Designing a minibinder for endoribonuclease YbeY

The target is endoribonuclease YbeY from Desulfonatronovibrio.

Target sequence: MINIEPDKYLTAWTGLSKRELKDIVRSIASELGNNDPDIDILISDDVSMRDYNQRFLGMEGPTNVLSFPEDNPDMPQCLGQLIINADAVRRESVLYGQDPVSYMVRLMVHGILHLAGFDHGPAMDEFSDKIMLTFNV

Starting binder: RPAFFILRLVRYLKLFNFSPEESQEIYRKLKNPDYREEFDELMEEDGEDDEEAVKEFLEYLLEQ

Folding the sequences together gives this model.
């Protein structure tokens, strides 16, 4: 099951429907061999992300994405929870000269790869790039 | 299983004024599937949660 809340920020900013966002998530998970993903995606802001980051990681300041893996071997389809900072998507897409939708999808790919147990590095970057090539948005 | 586990957890961590250190410990304990299932069973989809039972459970986790 794919849950996305609140989708009004993404729809207003991206022009993507909740259905289109779920289809993107299914495509990412399918590249990982997970054809029935269970994931929650929370769309958040700088204030809440600063609180989550401090509370759970002991770090200061907002960040653009937080991943909370399920890490339950009895439920391998359960990826866990992803929190995306819509304020960060807006700022960073402008800063890097990238389309906001493409940038958000890139953050979703990175976040989902972290949920699936990938660590930062060349293998994750290569897989992320491969997945991004499958999207028209 | 109830959706948005982290959102629900943060709501209670704030409501009961748990510190960041306590919050990290509680989250780490909830990685245990048995504790997670017990937390999820306290979450009511159609009614109000039993907030005192949730508080007692989160305090119990800190003692483990």
């Amino acid at each position: 099951m794919i849950n996305i809340e609140p989708d009004k920020y993404l729809t207003a900013w991206t022009g993507l429907s909740k259905r289109e966002l779920k289809d993107i998530v299914r495509s990412i998970a399918s590249e990982l061999g997970n054809n029935d993903p269970d994931i929650d995606i929370l769309i958040s802001d700088d204030v809440s992300m600063r609180d989550y980051n401090q509370r759970f990681l002991g770090m200061e300041g907002p960040t653009n994405v937080l991943s909370f893996p399920e890490d339950n071997p009895d439920m391998p389809q359960c990826l866990g929870q992803l929190i995306i900072n819509a304020d960060a998507v807006r700022r960073e897409s402008v800063l890097y000269g990238q389309d906001p939708v493409s940038y958000m999808v890139r953050l979703m790919v990175h976040g989902i790869l972290h949920l699936a147990g990938f660590d930062h590095g060349p293998a994750m970057d290569e897989f992320s790039d491969k997945i991004m090539l499958t999207f028209n948005v | 299983r109830p959706a948005f586990f982290i959102l629900r957890l943060v709501r209670y961590l704030k409501l009961f004024n748990f510190s960041p250190e306590e919050s990290q410990e509680i989250y780490r304990k909830l990685k245990n599937p048995d504790y997670r299932e017990e937390f999820d069973e306290l979450m009511e989809e159609d009614g109000e949660d039993d907030e005192e039972a949730v508080k007692e459970f989160l305090e119990y986790l800190l003692e483990q």

All structures and binding outcomes here are computed predictions, with no measurements behind them.

1. Problem: Should I6L/S23Q be considered a gain-of-binding variant? Solution: No, it is predicted to lose binding heavily. In the starting binder, Ile6 in the first helix packs against target Phe68 and Gln81, while Ser23 in the second hydrogen-bonds to target Arg55. The variant cannot be placed reliably on the target, so neither change can be singled out.

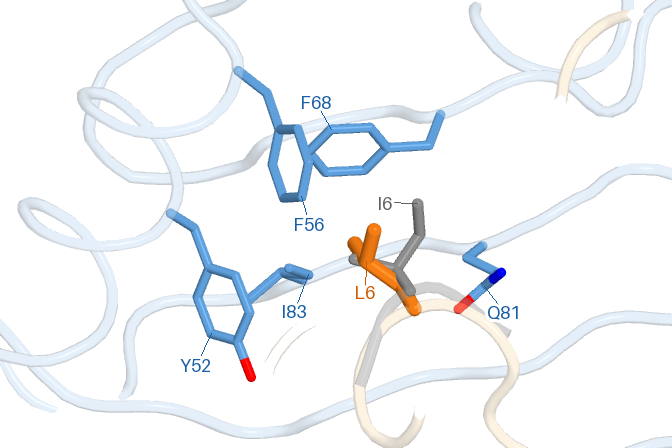
I6L near target Phe68 and Gln81, with the old side chain gray, the new one orange and target residues blue. In every panel, a dashed line is a polar contact in that particular model; some don't hold up in repeat predictions, and the text doesn't count them.

2. Problem: Say whether V10H raises predicted binding. Solution: It does, and it is kept. Binder Val10, in the first helix, rests against target Tyr52 and Phe56. Histidine preserves that packing and adds a hydrogen bond to target Asp51, although binder Lys14 loses its salt bridge there. A polar ring probably suits this border between aromatic and acidic side chains.

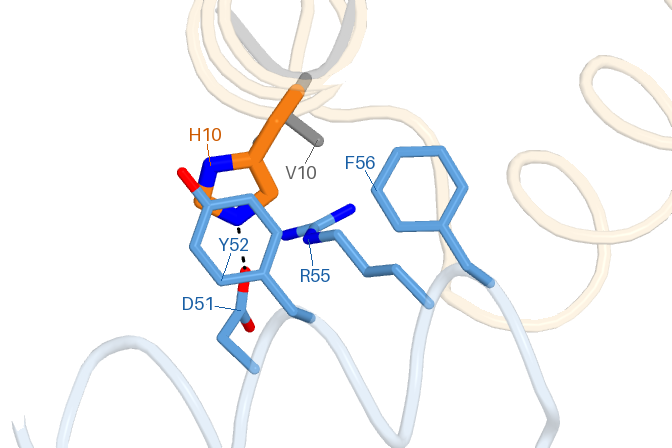
V10H with target Asp51, Tyr52 and Phe56.

3. Problem: Does A3R/L13A confer improved recognition of the target? Solution: Yes, predicted recognition improves, and both changes carry forward. In the binder's opening loop, Ala3 only grazes the target, whereas arginine forms salt bridges with target Asp38 and Asp40 and lies against Met1 and Asn3. Alanine at binder position 13 gives up leucine's contact with target Phe56. The charge pairing plausibly outweighs that loss, though the changes are not separated here.

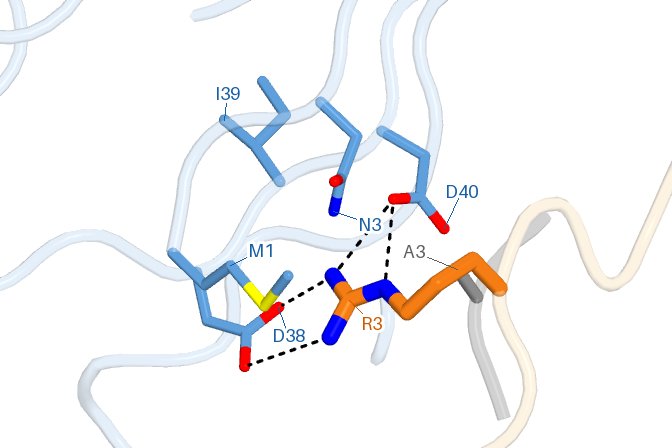
A3R with target Met1, Asn3, Asp38 and Asp40.

4. Problem: Explain whether F4K/F18E gains or loses affinity compared with the best design so far. Solution: It loses predicted affinity and is dropped. Binder Phe4 spreads across target strand residues Asn3, Glu5 and Asp40, with a backbone hydrogen bond to the last. Lysine holds only Glu5, albeit with a salt bridge. Binder Glu18 retains Phe18's backbone bond to target Arg55, so position 4 is the likelier cause.

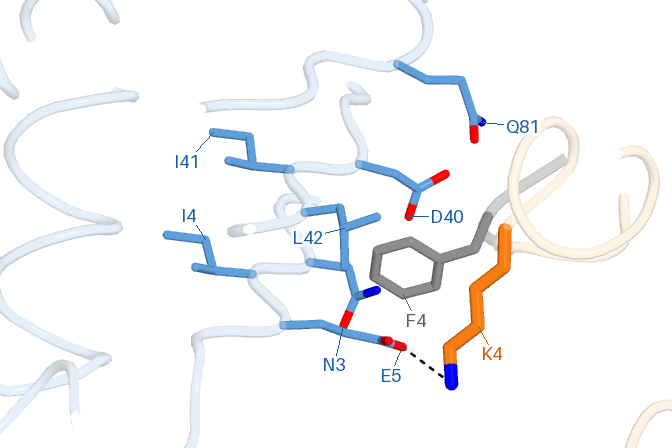
F4K with target Asn3, Glu5 and Asp40.

5. Problem: True or false: F4S binds less tightly than the best design so far. Solution: True, it is predicted to bind far less tightly. Serine hydrogen-bonds to target Gln81 but gives up the packing on Asn3 and Glu5 and the backbone bond to Asp40. Binder Arg1 also loses its salt bridge to target Glu70. A small side chain apparently cannot steady this loop.

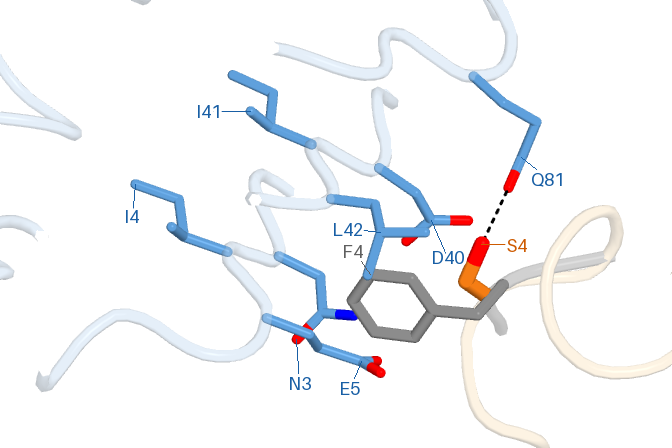
F4S with target Asn3, Glu5, Asp40 and Gln81.

6. Problem: Is R3L worth pursuing for binding? Solution: No, modelled binding is much worse. Leucine touches only target Asn3 and cannot replace the salt bridges to Asp38 and Asp40. This lone change shows that binder Arg3 matters, probably because its charge matches the acidic strand.

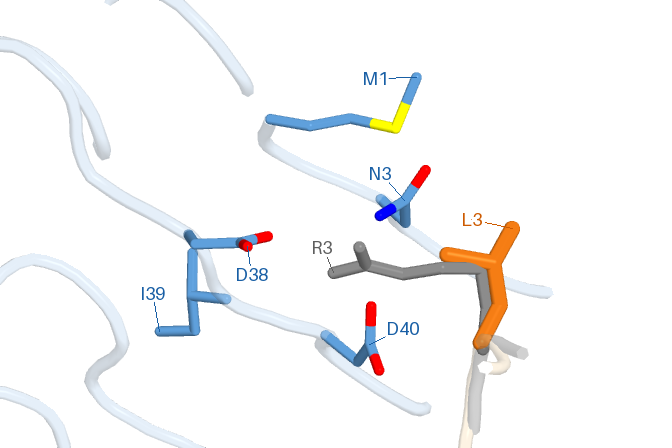
R3L with target Asn3, Asp38 and Asp40.

7. Problem: Should F4Y/H10Y be considered a gain-of-binding variant? Solution: No, it is expected to lose binding. Binder Tyr4 keeps phenylalanine's contacts and adds hydrogen bonds to the backbone of target Ile4 and Glu5. Binder Tyr10 keeps histidine's bond to target Asp51 and also reaches Arg55. These richer contacts do not explain the decline, and either change could be responsible.

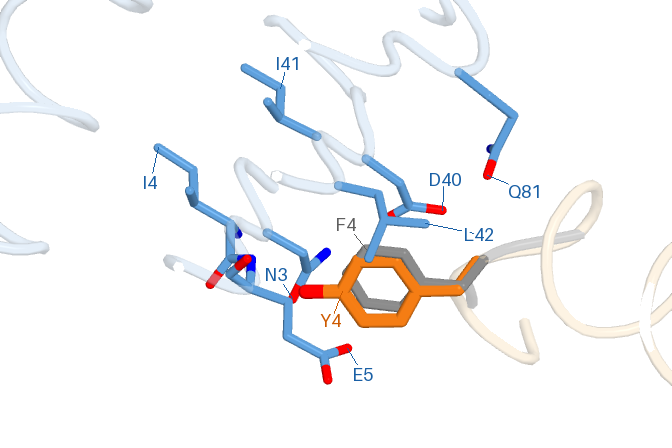
F4Y with target Asn3, Ile4, Glu5 and Asp40.

8. Problem: Say whether R1W raises predicted binding. Solution: It doesn't; it lowers it sharply. Binder Arg1 forms a salt bridge with target Glu70 and leans on Met75, while tryptophan finds no lasting partner. Binder residues 3, 4 and 5 each lose a contact too, suggesting that arginine helps hold the whole segment down.

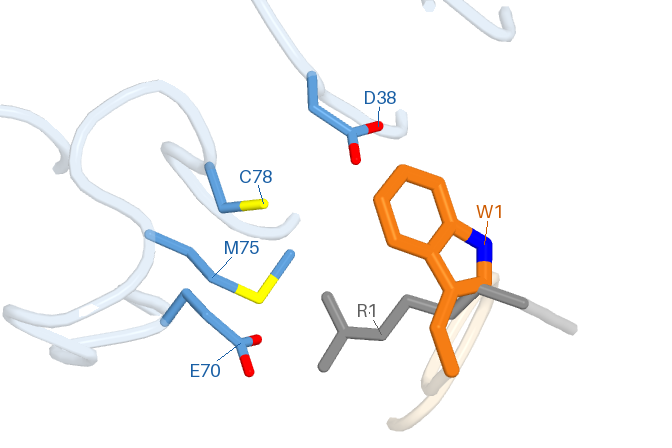
R1W with target Glu70 and Met75.

9. Problem: Does K14R/P33E confer improved recognition? Solution: No, predicted recognition worsens. Lysine and arginine at binder position 14 both just brush target Asp51 and Arg55. Proline and glutamate at position 33, in the binder's third helix, are equally marginal near target Asn72. These contacts leave the loss unexplained.

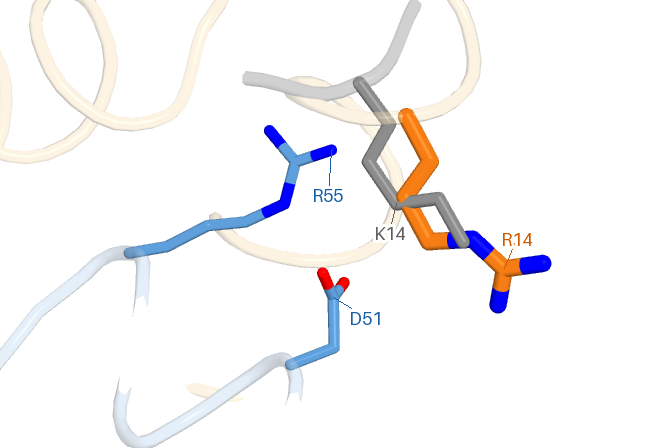
K14R with target Asp51 and Arg55.

10. Problem: Explain whether L9F/K14A gains or loses affinity compared with the best design so far. Solution: It loses a great deal of predicted affinity. Binder Phe9 packs against target Phe56 as leucine does, and Ala14 replaces a lysine that hardly touches the target. Binder Ser23 loses contact with target Phe56, so the larger ring may crowd that site, but the cause is uncertain.

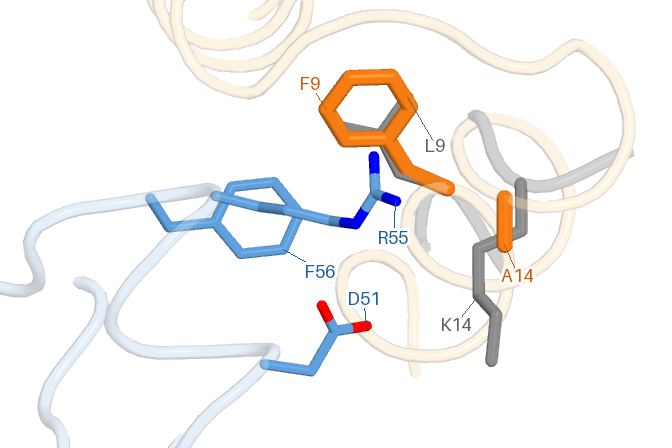
L9F/K14A with target Asp51, Arg55 and Phe56.

11. Problem: True or false: F4L binds less tightly than the best design so far. Solution: True, according to the prediction. Leucine retains the contacts with target Glu5 and Asp40, including the backbone bond, but misses Asn3. It costs less than serine, suggesting that hydrophobic bulk helps and that phenylalanine's broad ring fits best.

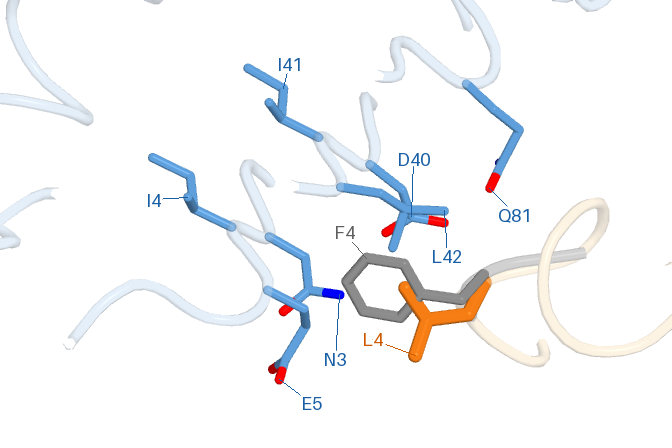
F4L with target Asn3, Glu5 and Asp40.

12. Problem: Is L7Y/A13F worth pursuing for binding? Solution: Yes, it is predicted to bind better and becomes the best design so far. In the binder's first helix, Tyr7 packs against target Leu42 as leucine does, and Phe13 covers target Arg55 and Phe56, a patch alanine scarcely reaches. Binder Pro20 and Gln24 also pick up contacts with target Gln54. Added aromatic surface may help, but the credit cannot be divided here.

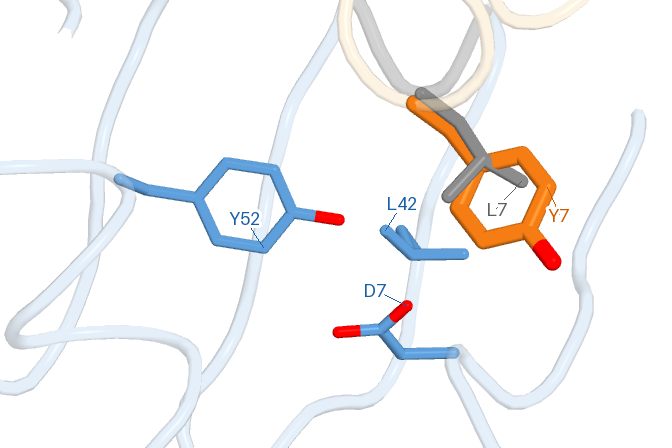
L7Y with target Asp7, Leu42 and Tyr52.

13. Problem: Should F13A/Q24H be considered a gain-of-binding variant? Solution: No, predicted binding is about neutral, and neither change is kept. Binder Ala13 surrenders the packing on target Arg55 and Phe56. In the binder's second helix, His24 trades glutamine's hydrogen bond to the target Gln54 backbone for one to the Phe56 backbone. The changes may be harmless or may offset each other.

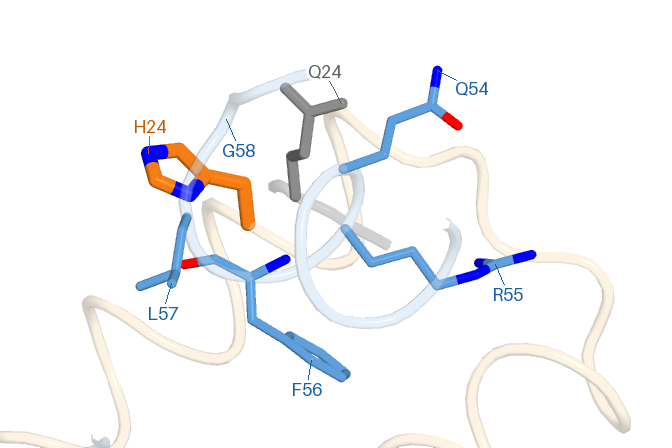
Q24H with target Gln54, Arg55 and Phe56.

14. Problem: Say whether Q24H/R28Q raises predicted binding. Solution: It doesn't; binding is essentially flat, so the design stays as it is. Binder His24 makes the same trade and lies against target Leu57 and Gly58. Binder Arg28 has no stable target contact, and glutamine only skims target Phe56. The target's backbone here seems to accept either hydrogen-bond donor at position 24.

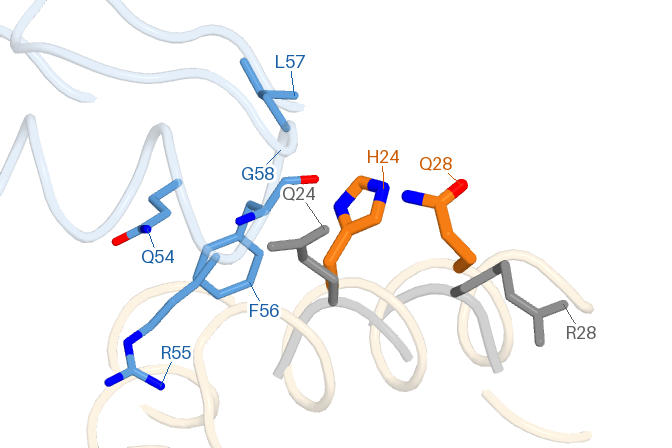
Q24H/R28Q with target Gln54, Phe56, Leu57 and Gly58.

15. Problem: Does Y7H/Y27R confer improved recognition? Solution: No, modelled recognition is far worse. Binder His7 stays against target Leu42 and adds a hydrogen bond to Tyr52. Binder Tyr27, in the second helix, spans target Phe56 and Phe68, but arginine reaches only Phe56. A charge may sit poorly between those rings, though the change at position 7 could also contribute.

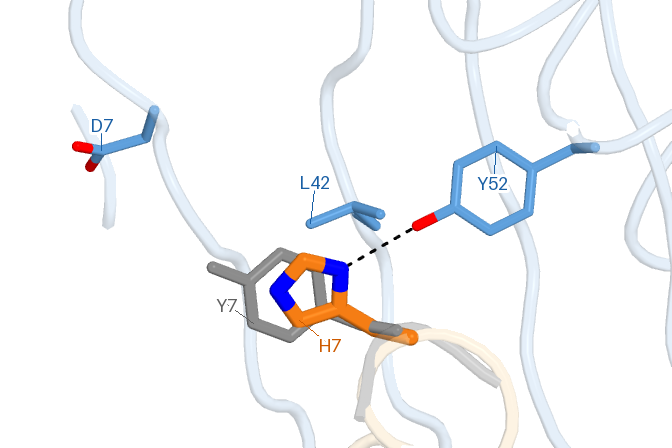
Y7H with target Leu42 and Tyr52.

16. Problem: Explain whether F13A/D34E gains or loses affinity compared with the best design so far. Solution: Neither; predicted affinity is roughly conserved, and the changes are not adopted. Neither acid at binder position 34 engages the target. Binder Ala13 again gives up packing, while binder Ser23 and Gln24 gain contact with target Phe56. Phe13 thus looks dispensable, which points indirectly to Tyr7 as the useful change in round 12.

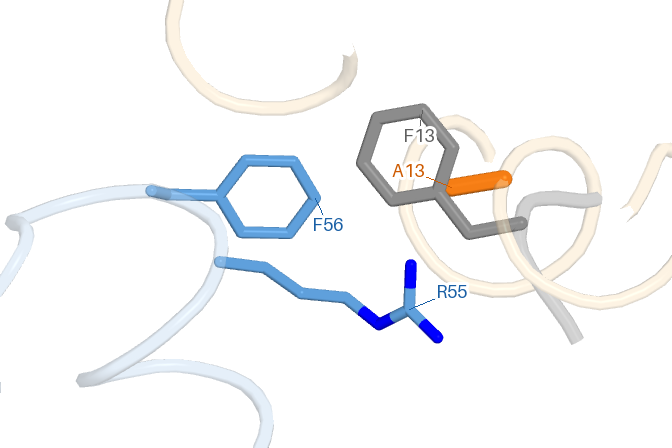
F13A with target Arg55 and Phe56.

The best design overall comes from round 12. It carries A3R/L7Y/V10H/L13F relative to the start, has a confidently modelled interface and is predicted to bind far better.

Final binder: RPRFFIYRLHRYFKLFNFSPEESQEIYRKLKNPDYREEFDELMEEDGEDDEEAVKEFLEYLLEQ

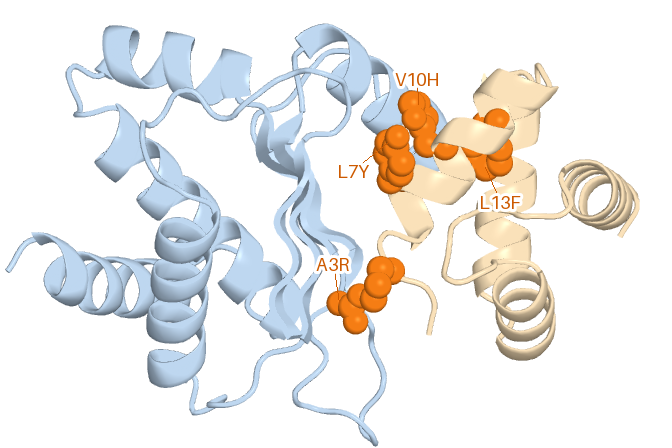
The final complex, with the target pale blue, the binder pale orange and side chains that differ from the start as orange spheres.

The predictions favor a binder that grips two parts of YbeY. At the target's acidic strands and nearby loop, they favor arginine at binder position 3 for Asp38 and Asp40, arginine at 1 beside Glu70, and phenylalanine at 4 across Asn3, Glu5 and Asp40. Around the target's helix, they favor histidine at binder position 10, which bonds to Asp51 while packing on Tyr52 and Phe56.

Binder Ile6, Leu9 and Tyr27 complete the hydrophobic cover of target Phe56, Tyr7 meets target Leu42, and Ser23 bonds to target Arg55, although no round tests these alone. Binder positions 13 and 24 appear tolerant. The predictions argue against hydrophobic replacements for Arg1 or Arg3, against shrinking Phe4, and against assuming that an extra hydrogen bond makes a better design.